# Fitting a helical minibinder to a cytochrome c5 family protein

How does a binder grip a surface that offers mostly methionine, valine, proline, alanine and exposed backbone? With so little charge to pair with, recognition has to come largely from shape and from hydrogen bonds to the main chain. That is the problem at this site on a cytochrome c5 family protein from Sedimenticola sp., and we approach it with a 93-residue minibinder. Every structure and binding effect here is computed rather than measured.

The target sequence: MKKTIIALAAAGMVVFGMNAQARSGEDIYKTVCKNCHDAPMAAGVMAPEIGNKEQWAPRIAKGKDALYDVALHGSKVNPAMVARGTCADCSDDELKAAVDYMIDKSK

The starting binder: GEKEELFREMRRELERMIEIARRAYLFFEERGHEYAEFFENKYQFFRRQLRRLERLEEEDDIDEEELRELFEFIRKNMSIFRLAYRKAMRELR

Here is the predicted structure of the unmutated complex.
């Protein structure tokens, strides 16, 4: 009677899955948002440049919900800021985390 | 040569972007749409790049790496402009 079972496989899969689910706001920024929100491209596309307190202050004053809405749905004033920043596979929470990262760097 | 052909091609592309930006500016400005400011900015931006290109074409002593970086910068801006233009026009339909 062999109990060549097996409890090990289940534990490994649980730990494995949790670490692959969410990318940090910093990672999303660096792989997606940086293309337009960092120098020198920010000036060329009229995007607020990360770290520029003067450009970000009036945007931050509108509140986080307004900034999240722009990230999720695009800008009504700058057509270069498209919905989801062109990231089709980002979750809403990942996009909000990227916004939070940019705000934290630009305060 | 190859360098001269690169300048000719970039000039042609810039002239096309300038015309598209000018027409888009007038279209949105006429309608009081906030996108007009973006297209005015891009019209002026591409015109500045064209003038910059013309000055560089007259210089004998251009660093090839510096030229490549400039062309990449301009082309990236053109790519984003095309994206913005398609978004802006789609929203009117």
């Amino acid at each position: 009677m062999k109990k060549t079972i097996i409890a090990l496989a289940a534990a490994g899969m649980v730990v494995f899955g949790m670490n692959a689910q969410a990318r940090s706001g910093e990672d999303i920024y660096k792989t997606v948002c940086k293309n337009c929100h960092d120098a020198p491209m920010a000036a060329g596309v009229m995007a607020p440049e990360i770290g520029n307190k003067e450009q970000w202050a009036p945007r931050i004053a509108k509140g986080k919900d307004a900034l999240y809405d722009v990230a999720l749905h695009g800008s009504k004033v700058n057509p270069a800021m498209v919905a989801r920043g062109t990231c089709a596979d980002c979750s809403d929470d990942e996009l909000k985390a990227a916004v939070d990262y940019m705000i934290d760097k630009s305060k | 040569g190859e360098k001269e052909e690169l300048f000719r091609e970039m000039r042609r592309e810039l002239e096309r972007m300038i015309e598209i930006a000018r027409r888009a500016y007038l279209f949105f400005e006429e309608r009081g749409h906030e996108y007009a400011e973006f297209f005015e900015n891009k019209y002026q931006f591409f015109r500045r790049q064209l003038r910059r290109l013309e000055r560089l074409e007259e210089e004998d002593d251009i660093d090839e790496e510096e030229l490549r970086e400039l062309f990449e910068f301009i082309r990236k801006n053109m790519s984003i402009f095309r994206l913005a233009y398609r978004k802006a026009m789609r929203e009117l339909r």

Two stretches of the target concern us: a mostly helical segment from P40 to M46, and a loop from S75 to V82. The binder lays its second and third helices across both. Each mutant is made from, and compared with, the best design so far, which we call the template.

## E34D

With E34D, computed binding is essentially unchanged. This helix 2 residue rests against the target's V77, whether it is glutamate or the shorter aspartate. The extra methylene appears dispensable, and the starting design remains our template.

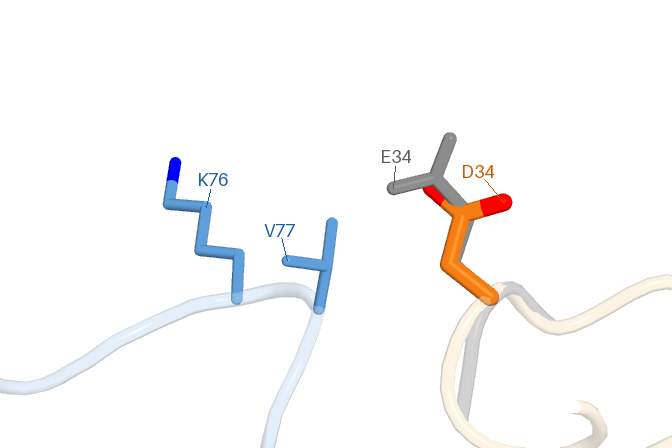
E34D beside target K76 and V77, with the old side chain gray, the new one orange and target residues blue. Here and below, any dashes link polar atoms that lie close in one sampled model; the description keeps to bonds found in a majority of the models.

## Y35F

Y35F ranks worse. On helix 2, the tyrosine lies against the target's K76, V77 and P79 and hydrogen-bonds to the backbone of its S75. Phenylalanine preserves the packing but loses that bond, which suggests that the hydroxyl helps here. We keep tyrosine.

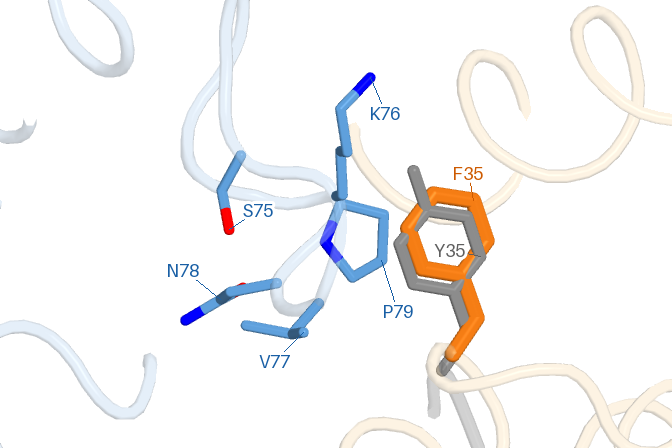
Y35F with the target loop from S75 to P79.

## E34W+A84V

The E34W+A84V mutant is far less likely to bind, by the model. In the template, binder E34 touches target V77, while A84 on helix 3 sits against target P79 and A80. The mutant cannot be placed reliably, so its contacts are unknown. Valine may crowd the loop, but either substitution could be responsible, and we keep neither.

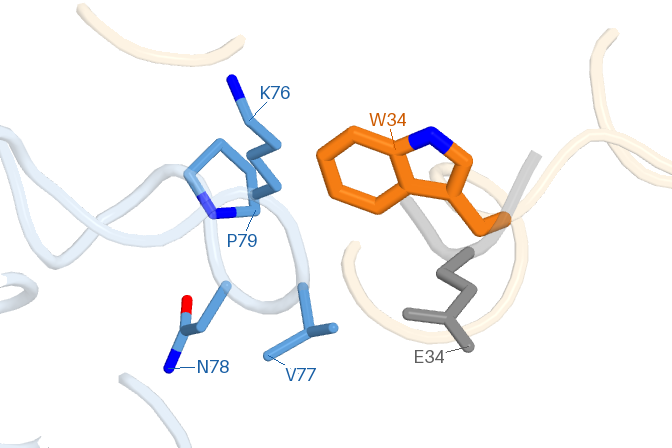
E34W near target K76, V77, N78 and P79.

## K87Y

K87Y sends computed binding sharply down. The lysine, on helix 3, touches target P79 and V82 and hydrogen-bonds to the backbone of target S75. Tyrosine retains the packing without the bond. A rigid, neutral ring probably suits this loop's backbone carbonyls less well than a flexible, positive side chain. Lysine stays.

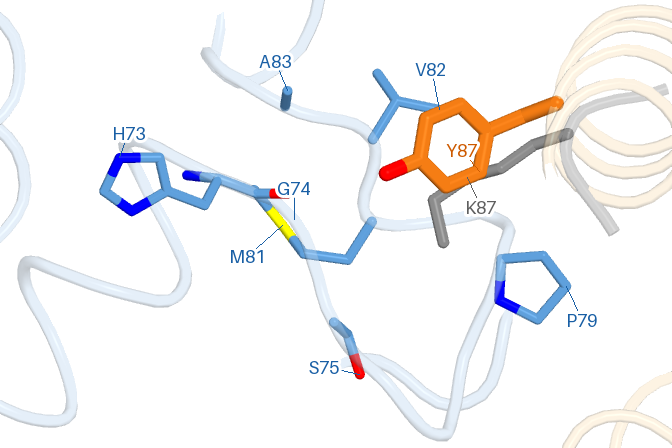
K87Y amid target residues including S75, P79 and V82.

## F45Y

With F45Y, the modelled interaction gets stronger. Phenylalanine on helix 2 only grazes target G44, whereas tyrosine settles against it. Binder N77 also gains a hydrogen bond to that glycine's backbone, although binder E37 loses touch with target M46. Glycine leaves its main chain accessible, which may suit a ring with a polar tip. This mutant becomes the template.

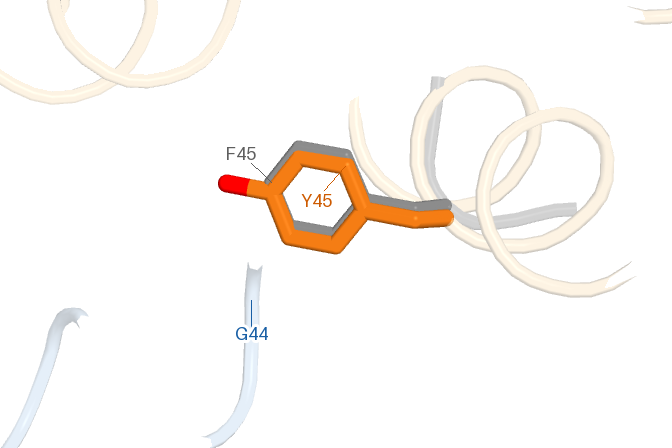
F45Y next to target G44.

## L83F

L83F ranks about the same. Leucine and phenylalanine both meet target V82 from helix 3, and binder N77 picks up packing against target G44. The larger hydrophobic group seems to offer no net advantage, so we retain leucine.

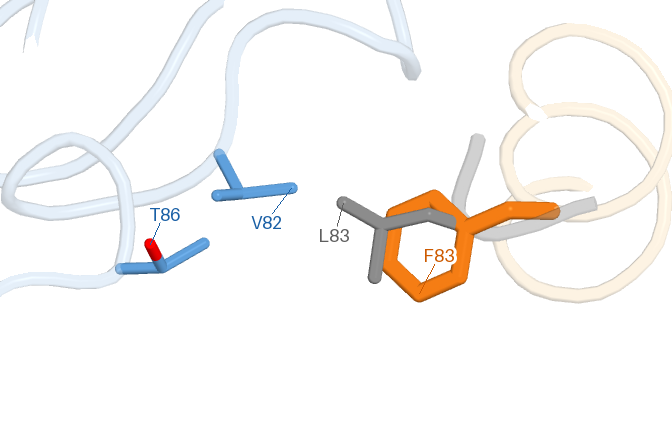
L83F with target V82 and T86.

## Y35R+F38L

Y35R+F38L is far inferior by the score. In the template, binder Y35 lines the target loop, and binder F38 bridges target M46 and the loop's N78, P79 and A80. No dependable arrangement emerges for the mutant. Removing both rings plausibly dismantles a broad packing surface, though we cannot divide the blame. The template stands.

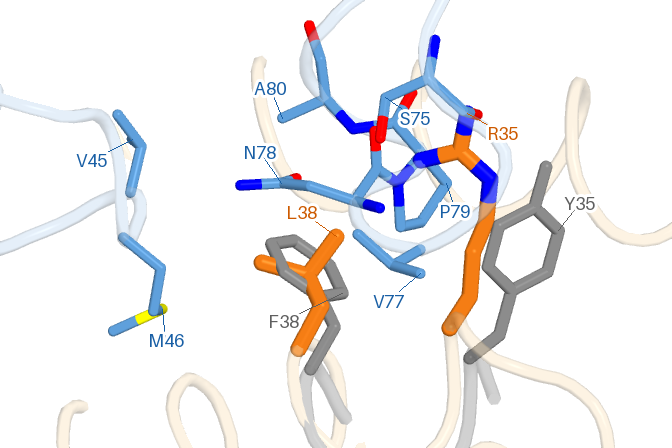
Y35R+F38L overlaid on the template's pose, with target residues including M46, S75, V77 and P79.

## E34M+F39M

Computed binding goes down with E34M+F39M. Binder M34 still touches target V77, but M39 only skims target P79, where phenylalanine packs. Elsewhere on helix 2, F38 loses target M46 and Y45 loses target G44, while E37 regains target M46. The helix may be sitting differently, through either substitution or both. Neither is carried forward.

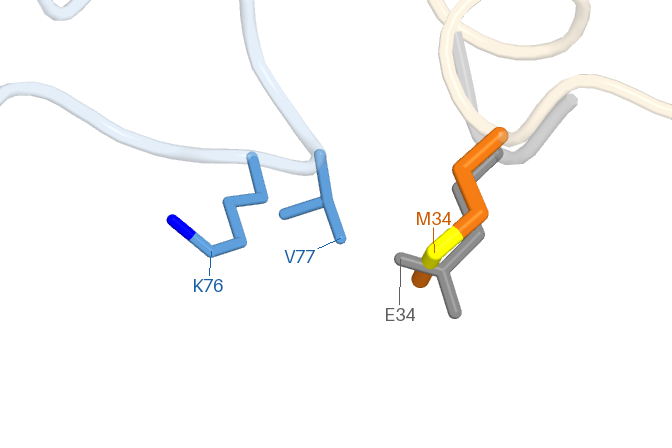
E34M alongside target K76 and V77.

## Y35L+A84L

Y35L+A84L ranks far worse. Both binder positions normally meet target P79, and the mutant's placement is too uncertain to read. Leucine removes the ring and hydroxyl at position 35 and adds bulk at 84. Either could disturb the fit around the proline, and we drop both.

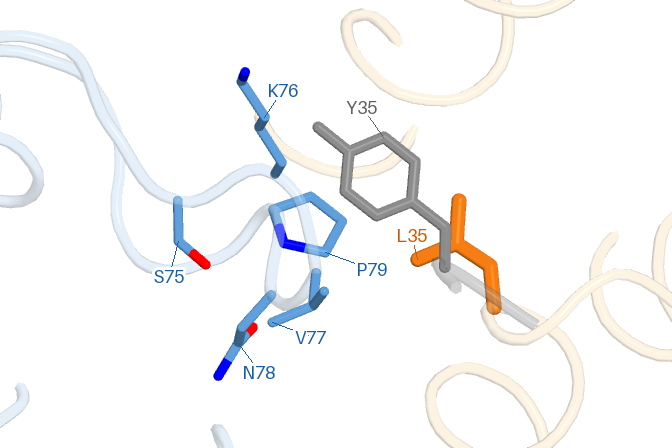
Y35L and target residues S75 through P79.

## E34D+K42S

The E34D+K42S mutant is more likely to bind, by the model. Binder D34 still meets target V77. Binder K42, on helix 2, hydrogen-bonds to the backbone of target G44 and leans on target M46; serine gives up the bond and scarcely reaches the methionine.

Now look at the neighbours. Binder Y45 spreads onto target A43 and M46, and binder N77 trades its hydrogen bond to target G44 for packing. Since E34D alone makes no difference on the starting design, the likelier explanation is that serine leaves room for the tyrosine, though K42S is not tested alone. Both substitutions enter the template.

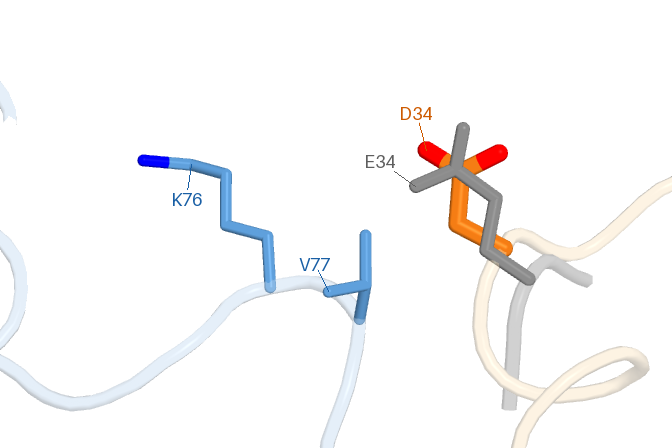
The E34D substitution of this pair, with target K76 and V77.

## Y45Q

The modelled interaction gets weaker with Y45Q. Glutamine keeps target A43 and G44 but loses target M46. New contacts appear, from binder E37 to target M46, binder F38 to target V45, and binder N41 to the backbone of target A43. Apparently these do not replace the tyrosine ring, which we retain.

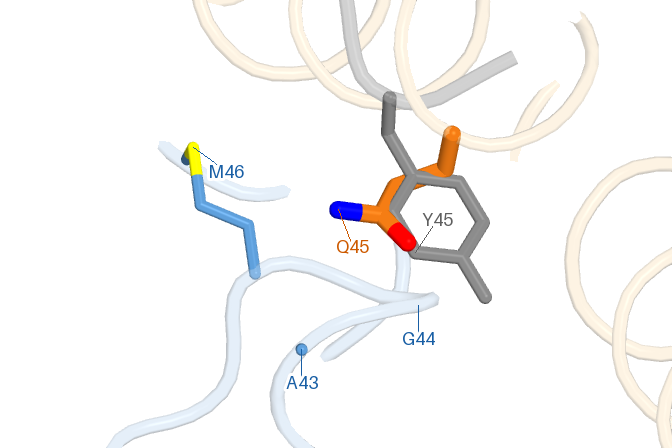
Y45Q facing target A43, G44 and M46.

## E72D+K87R

E72D+K87R is level with the template by the score. Binder position 72 has no lasting target contact in either form. Binder K87 by now touches only target V82, whereas arginine adds packing on target P79 and hydrogen bonds to the target backbone at S75, P79 and M81. The contacts do not explain why this brings no gain. The template is unchanged.

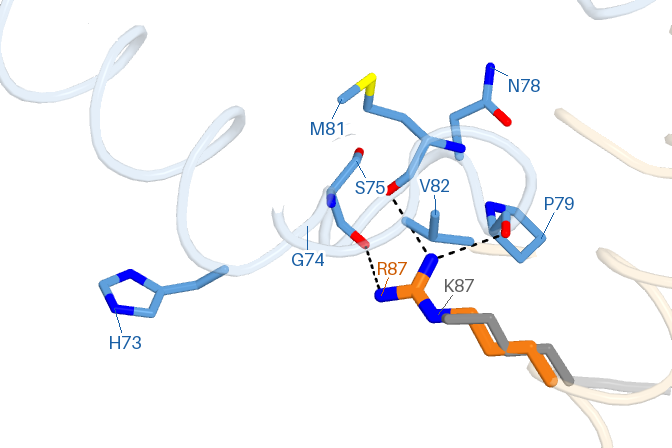
K87R among target residues including S75, P79, M81 and V82.

## Y45W+K87E

With Y45W+K87E, computed binding falls steeply. Tryptophan touches target G44 but loses target A43 and M46. Glutamate still meets target V82, yet reverses the charge near the loop's carbonyl oxygens. An oversized ring and an unsuitable charge are both plausible causes, which this mutant cannot separate. We keep neither substitution.

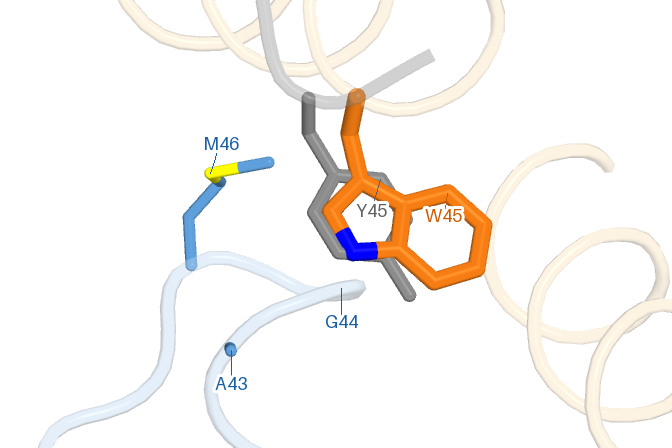
Y45W with target A43, G44 and M46.

## K87R

K87R alone leaves the ranking about where it is. Here arginine, like lysine, simply touches target V82. The backbone bonds seen alongside E72D do not recur, so we should put little weight on them. Either positive residue seems acceptable, and lysine remains.

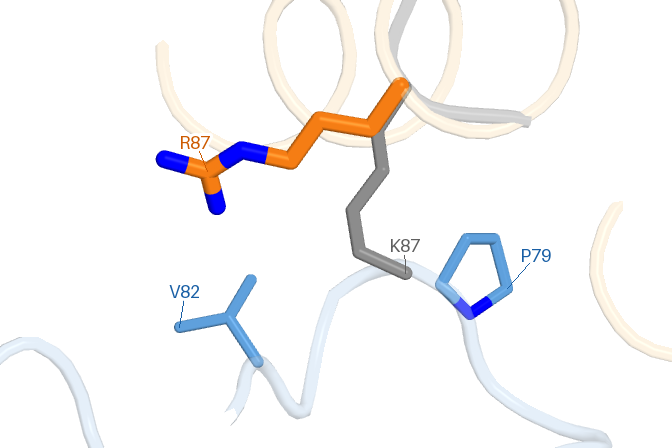
K87R beside target P79 and V82.

## L83R

L83R is inferior by the score. In this template, the leucine makes no persistent contact with the target, and neither does its replacement. The contacts therefore leave the result unexplained. Leucine stays.

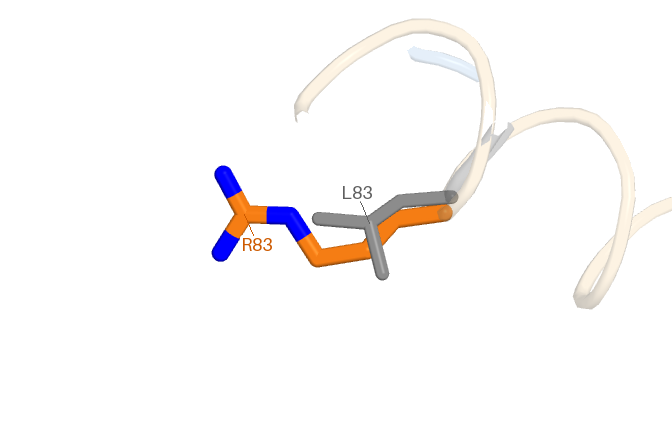
L83R on the binder, with no target residue near enough to show.

## F73Y

F73Y makes the design less likely to bind, by the model. Both rings reach from helix 3 to target P40 and M41, but in the mutant, binder I80 loses that methionine. A hydroxyl may be awkward to accommodate on this nonpolar patch. We keep phenylalanine.

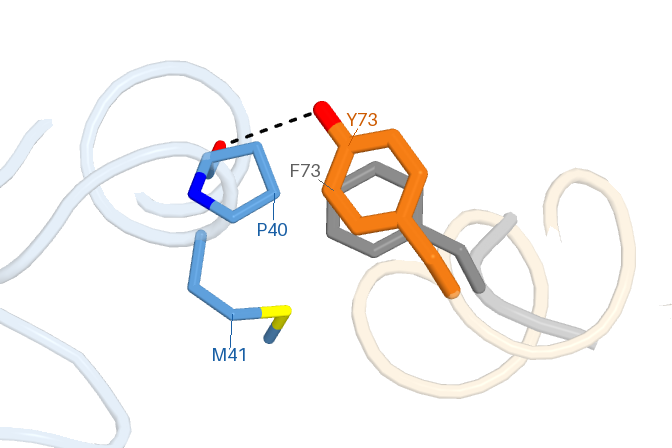
F73Y against target P40 and M41.

## E2I+E69K

Computed binding holds steady with E2I+E69K. Binder positions 2, on helix 1, and 69, on helix 3, have no stable target contact before or after. That probably explains why even a charge reversal passes unnoticed. Neither substitution is adopted.

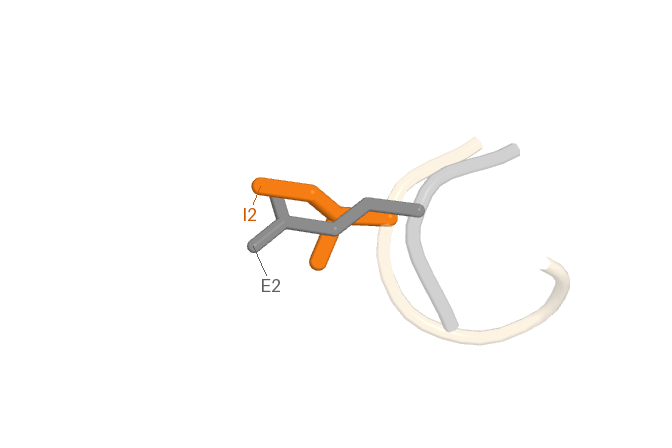
E2I on the binder, with no target residue within drawing distance.

## Y45F

The reversion Y45F ranks worse. Phenylalanine holds target G44 but loses target A43 and M46, and binder N77 comes off the glycine. Binder E37, F38 and N41 gain contacts along target G44 to M46 without making up the difference. The hydroxyl thus appears to help seat the ring with either lysine or serine at binder position 42. Tyrosine stays.

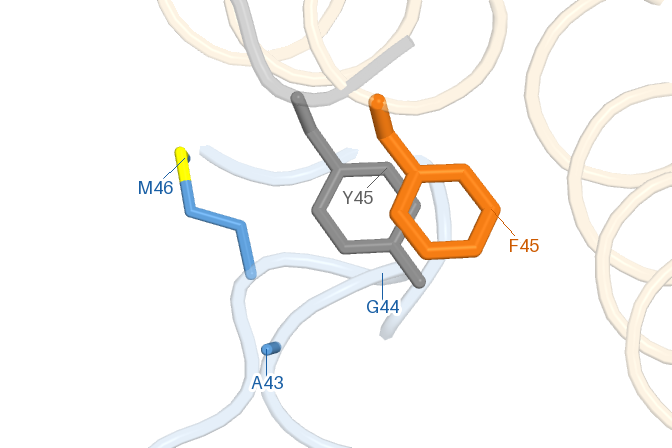
Y45F near target A43, G44 and M46.

## K76F

K76F, on the binder's third helix, weakens the modelled interaction. Phenylalanine keeps the lysine's contact with target M41 and adds target N35, while binder K87 regains target P79. However, binder I80 loses target M41, just as with F73Y, hinting that the ring disturbs the packing around this methionine. We retain lysine.

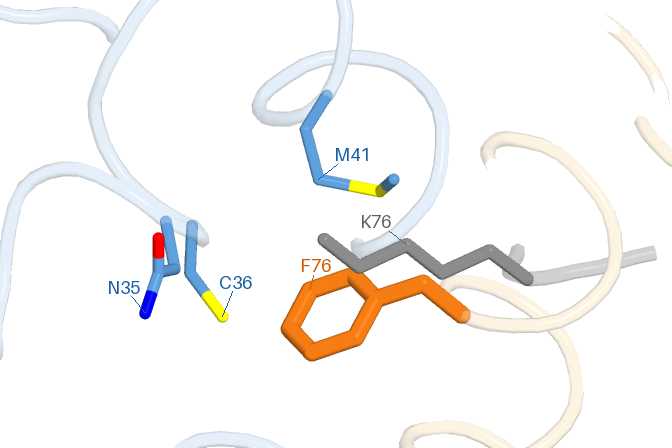
Binder K76F with target N35, C36 and M41.

## E34D+K42S+F45Y

The best design overall carries E34D+K42S+F45Y. It ranks far better than the starting binder, and its interface is predicted with confidence.

Its sequence: GEKEELFREMRRELERMIEIARRAYLFFEERGHDYAEFFENSYQYFRRQLRRLERLEEEDDIDEEELRELFEFIRKNMSIFRLAYRKAMRELR

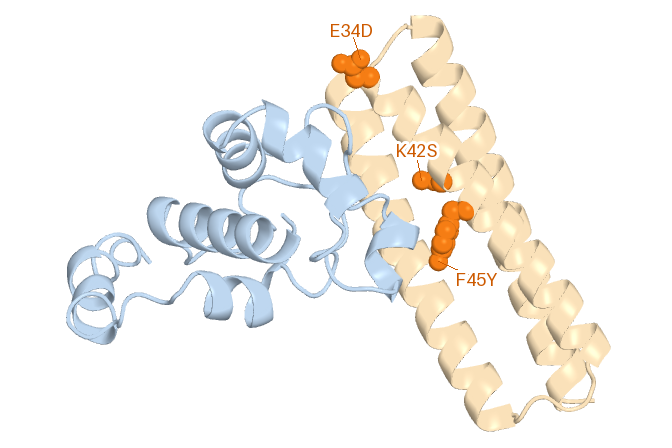
The whole final complex, with the target pale blue, the binder pale orange and the side chains of E34D+K42S+F45Y as orange spheres.

So what does this target want? Around its P79 loop, the predictions favor aromatic residues at binder positions 35, 38 and 39, with alanines at 84 and 88. Tyrosine is preferred at 35, although its backbone hydrogen bond is absent from the final model. The evidence for 38, 39 and 84 comes from paired substitutions, and 88 is never varied. Binder position 87 does best with a long, positive side chain, and 34 accepts either acid.

Along the target's P40 to M46 segment, the predictions favor tyrosine at binder position 45, probably helped by a small neighbour at 42. They also favor leaving binder F73, K76, N77 and I80 gathered around target M41.

They argue against stripping rings from helix 2, placing tyrosine at binder position 73 or 87, arginine at 83 or phenylalanine at 76, and, less certainly, adding bulk at 84 or negative charge at 87.